The starting design is a nanobody (VHH) set against a tyrosine specific protein phosphatases domain-containing protein from Turicibacter. All structures and outcomes here are computed, reflecting a model's scoring of the interface rather than measured binding.

Target: MEIKIMSQQEAQNWSYDQWMGVALLISILGTHSKIPTFYKNPRIIEKISLTFDDIQTVQENHTLLSEEHCLQIRDFVLEHAEEVECIVIHCYTGVSRAAAIAFAICHLLNLDDTWIWVSERYYPNKYCVHKLNRVLNLGLTEQDIQSRYQYKEKKHQLS

Starting nanobody: QVQLQESGGGLVQAGGSLRLSCAASGSTVSTNLMTWYRQAPGKQREWVATMRRSGKIHYASSVEGRFTLSRDNAKNTVYLQMNSLKPEDTAVYYCNLMDSLQGYWGQGTQVTVSS

Computed backbone of the complex, before any changes:
């Protein structure tokens, strides 16, 4: 099972020209984003779209990740994960929102999440990580989460 | 221990037919994701067809209408019926079984389509 984090452009390109097996696509859009067009590739067997913004607190005309969003992601993944080889999650940049969702999916499927935290490409949205952990009962302690972000902070200071 | 054995490959003229088989042991074809891939020399491995656990089947656009995926639960085997074969179908064909998020591969079987 592979979990992939992509930018919106990378996911659009991936939908046209991929040799990987059957996949799920989780599309994360911003409240004011245009809906992207994906090629209707037969290997993308299921797709879900969710709308929430890359924010940490309530902001006017913006949407935080909701409890309903978390449950939709869980139900989608648990229903289909054993029928695919790959789960692709994208947001606009593929850095923050998609990385937080990928973190949650790794824990839902009992897969290692280290690759998200050691990579310089990702910085999971903190609000999303905490909400997903609580709502989906992923079982991480506050210390487990804090140590992951402390690793990111130390790596940033040293580079 | 999950094992997969592919068979049925060979040399065939363009327009001909072959039936590939994938026999599984240590796991069950009817309750797991079953996929055929192919890889031609010098190319990346290409997805061909998948049977979902429900029995729903998905085909790559390049083979849809020519290839048919089926299973025989009593023999714990999946089949890929390949009709109207083209030289472009020449490849080693691999079977994959996904059980509990773990993928298992067969050794592959060679299909060669002459013009």
């Amino acid at each position: 099972m592979e979990i992939k984090i992509m930018s919106q452009q990378e996911a659009q390109n991936w939908s046209y020209d991929q040799w990987m097996g059957v996949a799920l696509l989780i599309s994360i859009l911003g409240t004011h984003s245009k809906i992207p067009t994906f090629y209707k590739n037969p290997r993308i067997i299921e797709k879900i779209s969710l709308t929430f913004d890359d924010i940490q607190t309530v902001q006017e005309n913006h949407t935080l990740l909701s409890e309903e969003h978390c449950l939709q992601i869980r139900d989608f993944v648990l229903e289909h994960a054993e029928e695919v080889e790959c789960i692709v999650i994208h947001c606009y940049t593929g850095v923050s929102r998609a990385a937080a969702i990928a973190f949650a999916i790794c824990h839902l499927l009992n897969l290692d999440d280290t690759w998200i935290w050691v990579s310089e490409r990702y910085y999971p949205n903190k609000y999303c990580v905490h909400k997903l952990n609580r709502v989906l009962n992923l079982g991480l302690t506050e210390q487990d989460i804090q140590s992951r972000y402390q690793y990111k902070e130390k790596k940033h200071q040293l580079s | 221990q999950v094992q997969l054995q592919e068979s049925g490959g060979g040399l065939v003229q363009a327009g001909g037919s072959l039936r590939l088989s994938c026999a599984a042991s240590g796991s069950t074809v009817s309750t797991n994701l079953m996929t055929w891939y192919r890889q031609a020399p010098g190319k990346q491995r290409e997805w061909v067809a998948t049977m979902r656990r429900s029995g729903k089947i998905h085909y790559a656009s390049s083979v849809e209408g020519r290839f048919t995926l089926s299973r025989d639960n009593a023999k714990n085997t999946v089949y890929l019926q390949m009709n109207s074969l083209k030289p472009e179908d020449t490849a080693v064909y691999y079977c994959n079984l996904m059980d509990s998020l773990q993928g298992y591969w067969g050794q592959g079987t060679q299909v060669t389509v002459s013009s």

Numbering is sequential along each chain, without an antibody scheme. The nanobody's Arg52 and Arg53 (CDR2) form salt bridges with an acidic patch of target Glu46, Glu82 and Glu83. Its Leu33 (CDR1), Thr50 (CDR2) and Trp47 (framework) gather around target Val22, while His58 (CDR2) lies against target Ile45. Framework Tyr37 hydrogen-bonds to target Glu85, which Met98 (CDR3) also touches, and Leu101 (CDR3) nestles among target Met1, Ala81, Glu82 and Leu109.

Every substitution is made in the nanobody, on the running best, which is initially this design.

Problem: What does p.Asp99Arg, a charge reversal in CDR3, do to predicted binding?

Solution: The design ranks about level with the start, which remains the running best. Neither side chain makes a lasting contact with the target, which may explain why the charge matters little here.

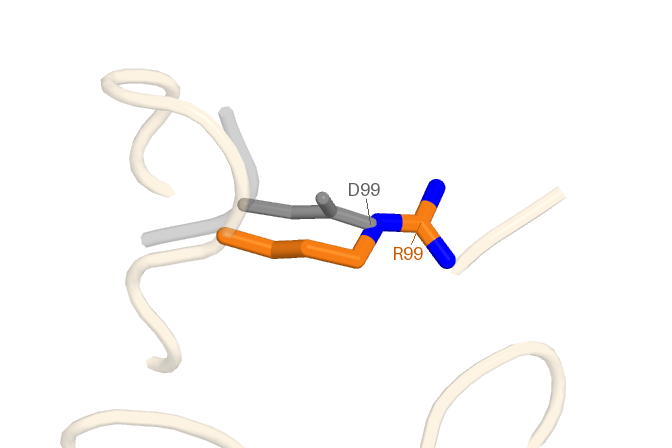
p.Asp99Arg, with no target residue near enough to draw; close-ups show old side chains in gray, new ones in orange and target residues in blue. The close-ups each come from a single predicted structure, whose polar contacts are dashed; the text follows the consensus of the predictions, so the two can differ.

Problem: How does p.Leu33Ala/p.Thr50Val, in CDR1 and CDR2, fare?

Solution: It outperforms the start in silico and becomes the running best. Leu33 touches target Val22, Glu83 and Val84, whereas Ala33 reaches only Glu83. Valine, like threonine, meets target Val22, but without a polar hydroxyl. Nearby, binder Arg52 gains a hydrogen bond to target His80, and binder His58 one to the backbone of target Pro42. Less bulk may let CDR2 settle closer, though neither substitution can take the credit alone.

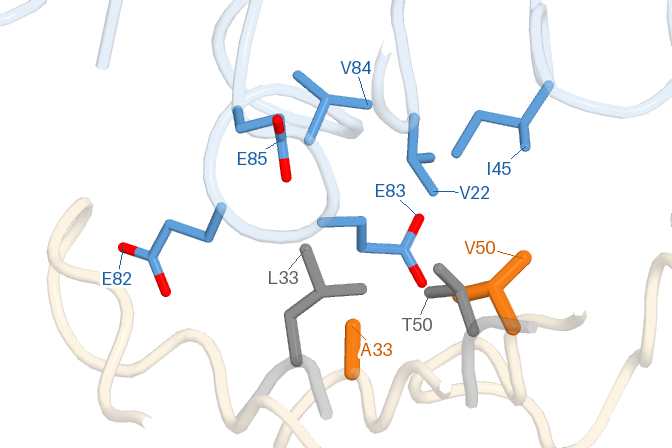
p.Leu33Ala/p.Thr50Val with target Val22, Ile45 and Glu82 to Glu85.

Problem: What follows from enlarging a CDR2 aromatic ring with p.Tyr59Trp?

Solution: The modelled interface improves, and Trp59 is carried forward. The contacts do not explain why: both rings only graze target Pro42, and binder Arg52 even loses its hydrogen bond to target His80.

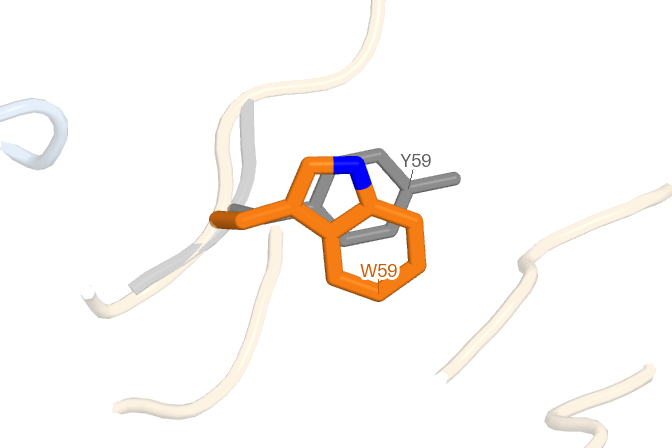
p.Tyr59Trp, with no target residue close enough to be drawn.

Problem: Where does p.Arg53Asn/p.His58Ser, which shortens both CDR2 side chains, rank?

Solution: It ranks lower and is set aside. Asn53 keeps the backbone hydrogen bond and packing with target Glu83, but is uncharged and loses arginine's salt bridge to target Glu82. Ser58 merely brushes target Pro42 and Ile45, where histidine lies against both and bonds to the Pro42 backbone. Either loss could be responsible.

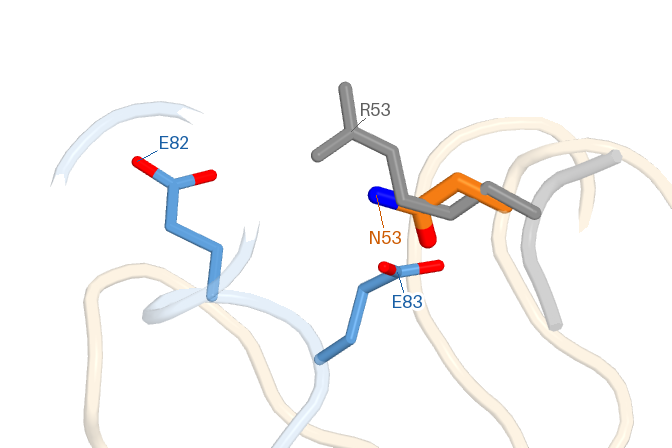
p.Arg53Asn beside target Glu82 and Glu83.

Problem: What happens when p.Val50Thr/p.Trp59Tyr restores the starting residues at these CDR2 positions?

Solution: Computed binding goes down, so the running best stands. Thr50 has less contact with target Val22 than valine does, and binder Leu101 loses its packing with target Met1. Position 59 still only skims target Pro42. Since tryptophan has already outperformed tyrosine on its own, its removal plausibly contributes.

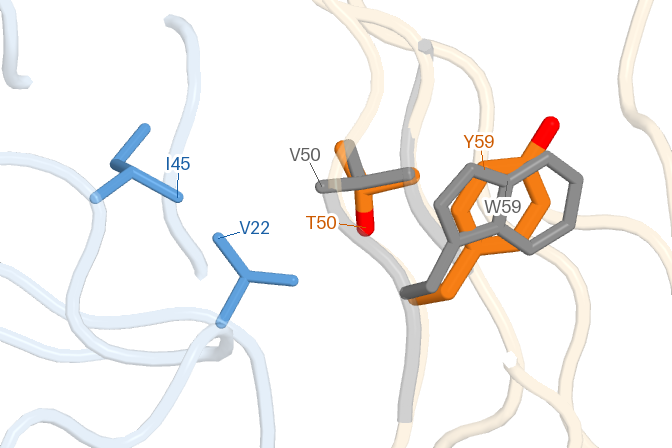
p.Val50Thr/p.Trp59Tyr with target Val22 and Ile45.

Problem: How does p.Met98Arg, which puts a positive charge in CDR3, compare?

Solution: It is superior by the score and becomes the running best. Methionine simply rests against target Glu85. Arginine keeps that contact, extends to target Val84 and hydrogen-bonds to its backbone, while binder Arg52 regains its bond to target His80. A long, positively charged hydrogen-bond donor seems well suited to this acidic loop.

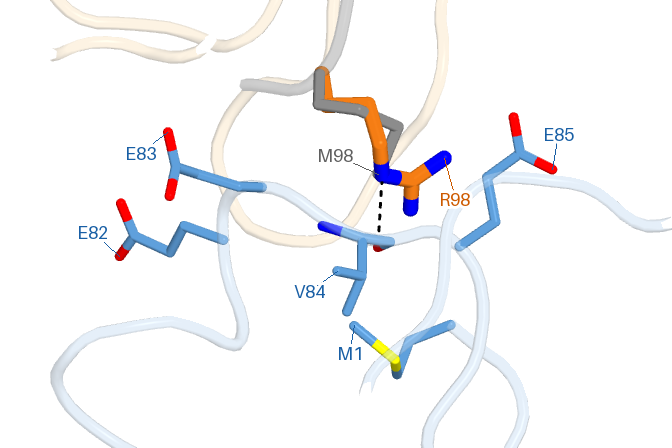
p.Met98Arg with target Met1 and Glu82 to Glu85.

Problem: What is the effect of p.Arg52Tyr/p.Leu101Ile, spanning CDR2 and CDR3?

Solution: The design ranks far lower and is dropped. The model cannot place it reliably, so only the old contacts offer clues. Arg52 forms salt bridges with target Glu46 and Glu83 and hydrogen bonds with His80 and the Ile45 backbone, a network that neutral tyrosine is unlikely to reproduce. Isoleucine, branching closer to the backbone, may also fit leucine's place by target Met1, Ala81 and Glu82 poorly.

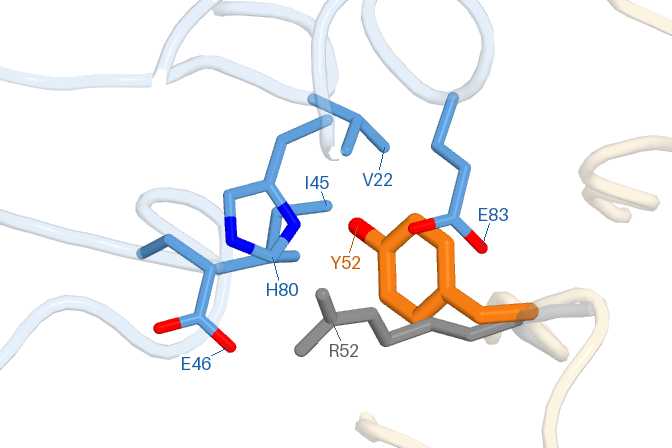
p.Arg52Tyr, overlaid on the earlier design's pose, with target Val22, Ile45, Glu46, His80 and Glu83.

Problem: How does a purely hydrophobic side chain do in CDR2, with p.His58Leu?

Solution: It underperforms in silico, and His58 stays. Leucine keeps the contact with target Ile45 but leaves Pro42, and its side chain cannot hydrogen-bond to that backbone. Binder Arg52 also loses its bond to target His80, and binder Arg53 its links to the Glu79 backbone and the Glu83 charge. Histidine may help position the whole loop.

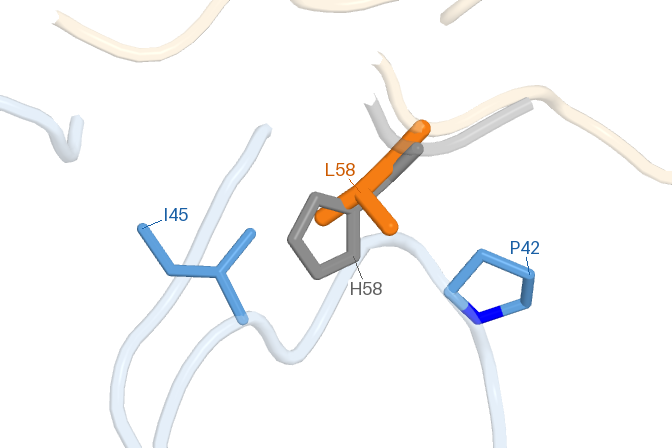
p.His58Leu beside target Pro42 and Ile45.

Problem: What does p.Arg98His in CDR3 do to the modelled interface?

Solution: The interface deteriorates sharply, with no dependable binding position predicted, so Arg98 is retained. Histidine is shorter, stiffer and mostly neutral, and probably cannot match arginine's reach to the target's Val84 backbone and Glu85. Since uncharged methionine does give a placed complex, length and flexibility may matter alongside charge.

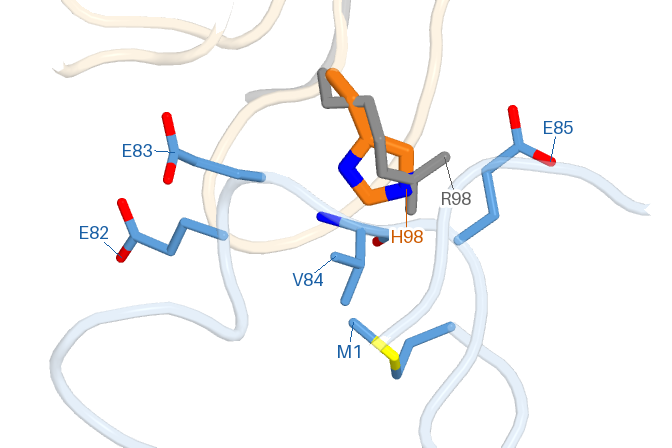
p.Arg98His, overlaid on the earlier design's pose, with target Met1 and Glu82 to Glu85.

Problem: How does the CDR2 pair p.Val50Lys/p.Arg53Tyr perform?

Solution: It is greatly inferior by the score and is discarded, its placement too uncertain to read contacts from. Lysine would bring a charge to where valine meets hydrophobic target Val22. Tyrosine would give up Arg53's salt bridge to target Glu83 and perhaps its hydrogen bond to the Glu79 backbone. Their shares of the loss cannot be separated.

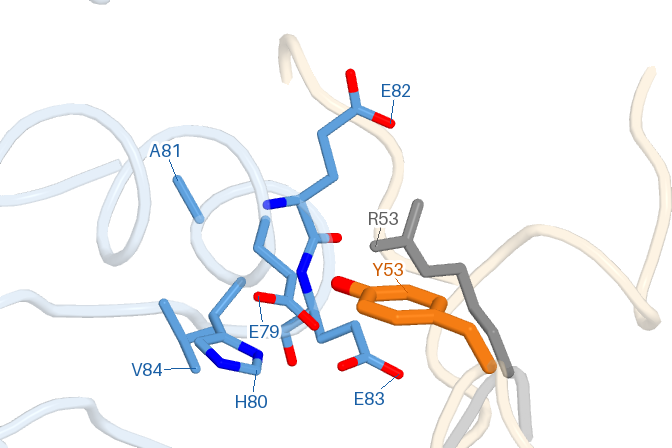
p.Arg53Tyr, overlaid on the earlier design's pose, with target Glu79 to Val84.

Problem: What results from p.Trp59Tyr in CDR2 joined with Asn96's replacement in CDR3, as p.Trp59Tyr/p.Asn96Asp?

Solution: Computed binding falls steeply, and the running best is unchanged. The nanobody shifts, and the faint contacts of position 59 with target Pro42 and position 96 with target Glu85 disappear. Binder Arg52 loses its bond to target His80, and binder Arg53 its salt bridge to Glu83. Repulsion between Asp96 and target Glu85 is a plausible cause, on top of losing the favored tryptophan.

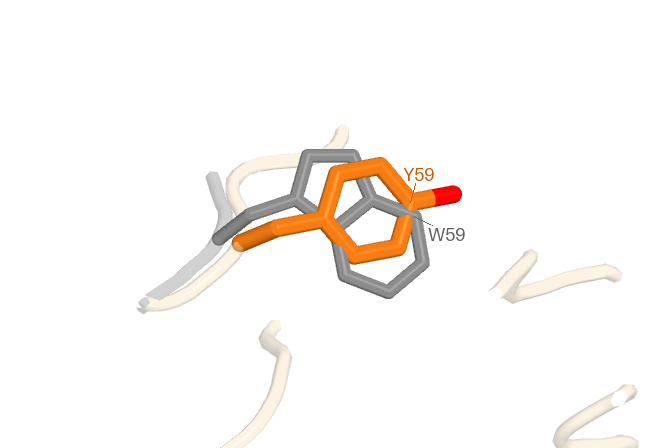
p.Trp59Tyr, with the old binder overlaid on the new pose and no target residue near enough to draw.

Problem: Where does p.Val50Thr/p.Asp99Arg, in CDR2 and CDR3, rank?

Solution: It ranks higher, and both substitutions enter the running best. The contacts explain little. Thr50 loosens the contact with target Val22, binder His58 lets go of target Pro42, and Arg99 only brushes target Glu82, where aspartate has no steady partner. Positive charge near the acidic helix may help, but p.Asp99Arg alone is neutral in the starting design, so any benefit would depend on the other residues present.

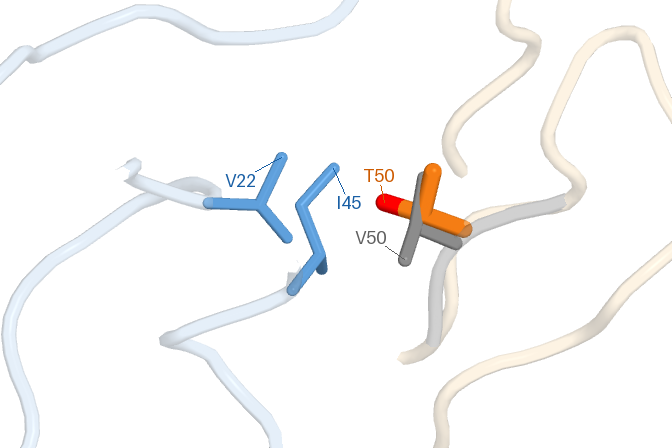
p.Val50Thr beside target Val22 and Ile45.

Problem: How does p.Arg53Asn/p.His58Trp in CDR2 compare?

Solution: It underperforms badly in silico, yields no trustworthy placement and is not kept. Asparagine cannot form Arg53's salt bridge to target Glu83, and tryptophan may be too bulky for histidine's place against target Ile45. The earlier pairing of Asn53 with Ser58 costs less, which casts suspicion on the large ring, although the backgrounds differ.

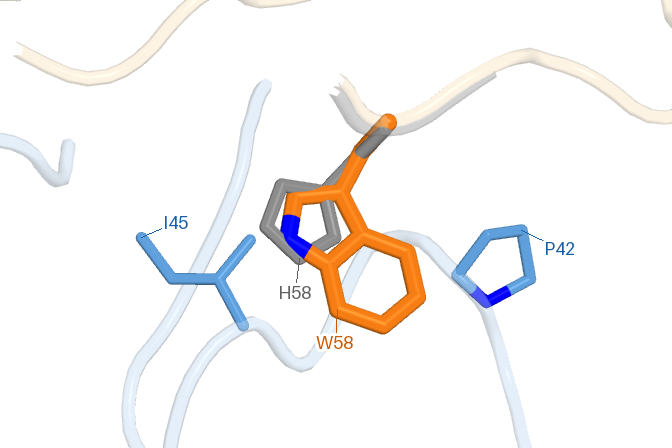
p.His58Trp, overlaid on the earlier design's pose, with target Pro42 and Ile45.

Problem: What does p.Leu101Lys in CDR3 do to predicted binding?

Solution: Computed binding goes down, so Leu101 remains. Leucine fits among target Met1, Ala81, Glu82 and Leu109, with a backbone hydrogen bond to Glu82. Lysine keeps Met1 and Leu109 and bonds to the Leu109 backbone, but loses Ala81 and Glu82. Despite the nearby acid, this spot appears to favor hydrophobic filling over charge.

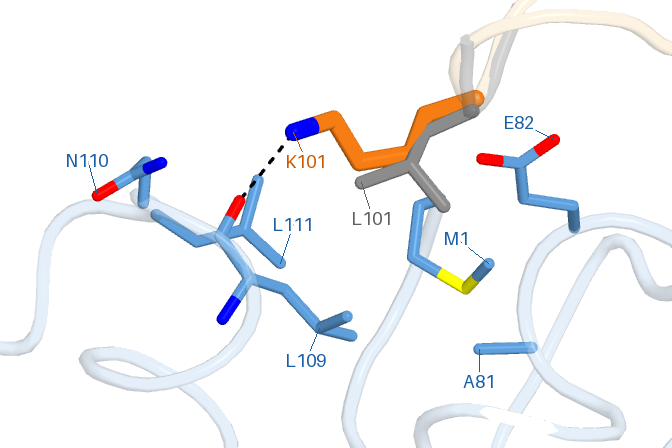
p.Leu101Lys with target Met1, Ala81, Glu82 and Leu109 to Leu111.

Problem: What is the effect of a larger, nonpolar CDR2 side chain, p.Thr50Ile?

Solution: The ranking is essentially unchanged, and Thr50 stays. Isoleucine makes fuller contact with target Val22, and binder Gln44 and Glu46 pick up target Trp19. However, binder Tyr37 and Arg45 lose target Met20, and Tyr37 also loses Gly21. These gains and losses may cancel.

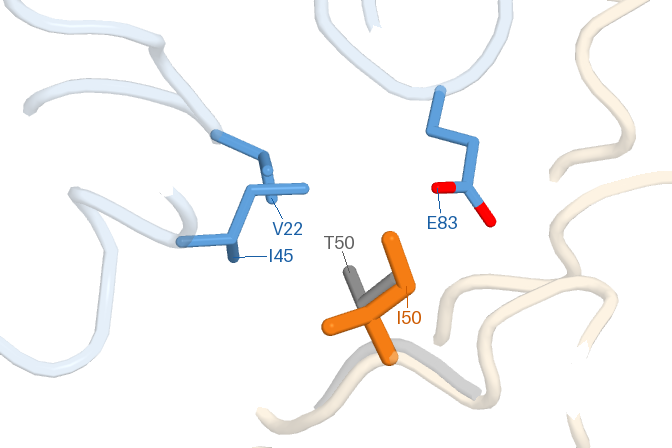
p.Thr50Ile with target Val22, Ile45 and Glu83.

Problem: How do adjacent threonines in CDR3, p.Ser100Thr/p.Leu101Thr, fare?

Solution: The modelled interface deteriorates markedly, and the pair is rejected. Both positions lose their backbone hydrogen bonds to target Glu82. Thr100 only grazes target Ala81 and Glu82. Thr101 touches Met1 and pairs with it backbone to backbone, but gives up Ala81, Glu82 and Leu109. A new salt bridge from binder Arg53 to target Glu82 does not compensate. Short, branched side chains may underfill the site or distort the loop.

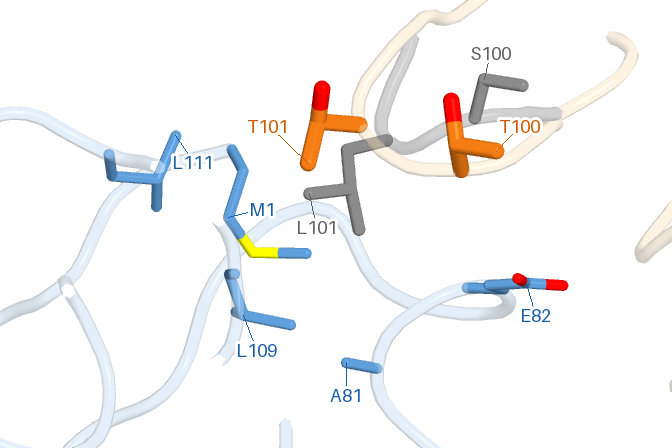
p.Ser100Thr/p.Leu101Thr with target Met1, Ala81, Glu82, Leu109 and Leu111.

Problem: Where does p.Arg52Tyr/p.His58Ser in CDR2 rank?

Solution: It ranks much lower and is not adopted, as the model finds no convincing arrangement. Tyrosine removes the charge that pairs with target Glu46 and Glu83, and serine offers little to target Ile45. Both designs carrying Tyr52 fall far, which implicates the loss of Arg52, though it is never tested alone.

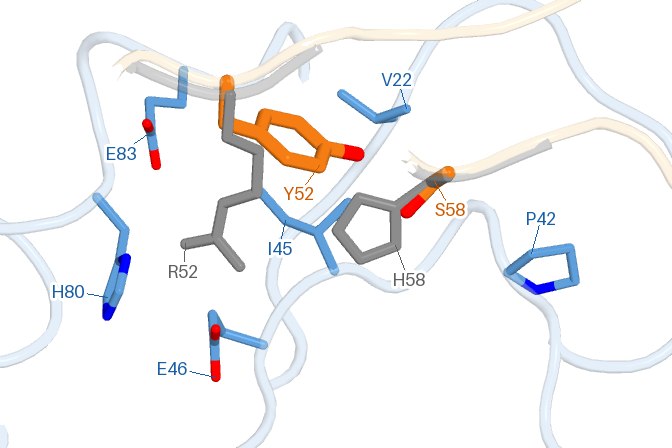
p.Arg52Tyr/p.His58Ser, overlaid on the earlier design's pose, with target Val22, Pro42, Ile45, Glu46, His80 and Glu83.

The best design overall carries p.Leu33Ala/p.Tyr59Trp/p.Met98Arg/p.Asp99Arg, with position 50 back at threonine. It ranks far higher than the start, and its interface is predicted with confidence.

Final nanobody: QVQLQESGGGLVQAGGSLRLSCAASGSTVSTNAMTWYRQAPGKQREWVATMRRSGKIHWASSVEGRFTLSRDNAKNTVYLQMNSLKPEDTAVYYCNLRRSLQGYWGQGTQVTVSS

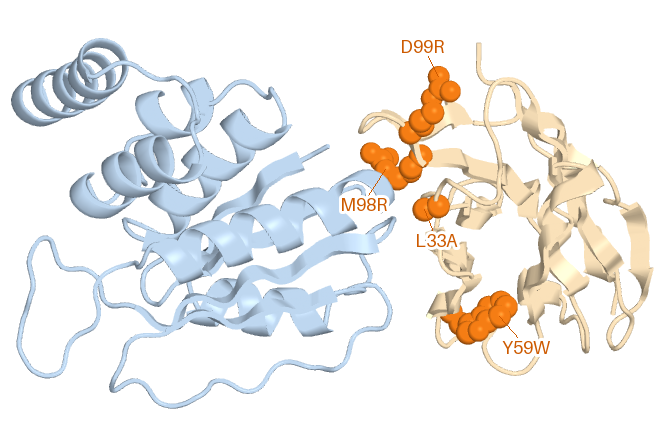
The final complex, with the target in pale blue, the binder in pale orange and side chains that differ from the start as orange spheres.

Against this target, the predictions favor long, positive side chains facing the acidic patch: binder Arg52 between target Glu46 and Glu83, Arg53 at the Glu79 backbone and Glu83, and Arg98 at the Val84 backbone and Glu85, with which it forms a salt bridge in the final model. Only Arg98 is supported by single substitutions.

Around these, they favor binder Leu101 among target Met1, Ala81, Glu82 and Leu109, Ser100 with its backbone bond to Glu82, and His58 against Ile45. The unchanged framework Tyr37, Arg45 and Trp47 cover target Met20 to Val22, Pro42, Arg43 and Glu85. Position 50 accepts threonine, valine or isoleucine. Trp59 helps for reasons the contacts do not reveal, while Ala33 and Arg99 appear only in jointly improved designs.

The predictions disfavor histidine at binder position 98, leucine at 58 and lysine at 101. Judging from combined substitutions, they also argue against neutral residues at 52 and 53, serine or tryptophan at 58, lysine at 50, an acid at 96 and threonines at 100 and 101.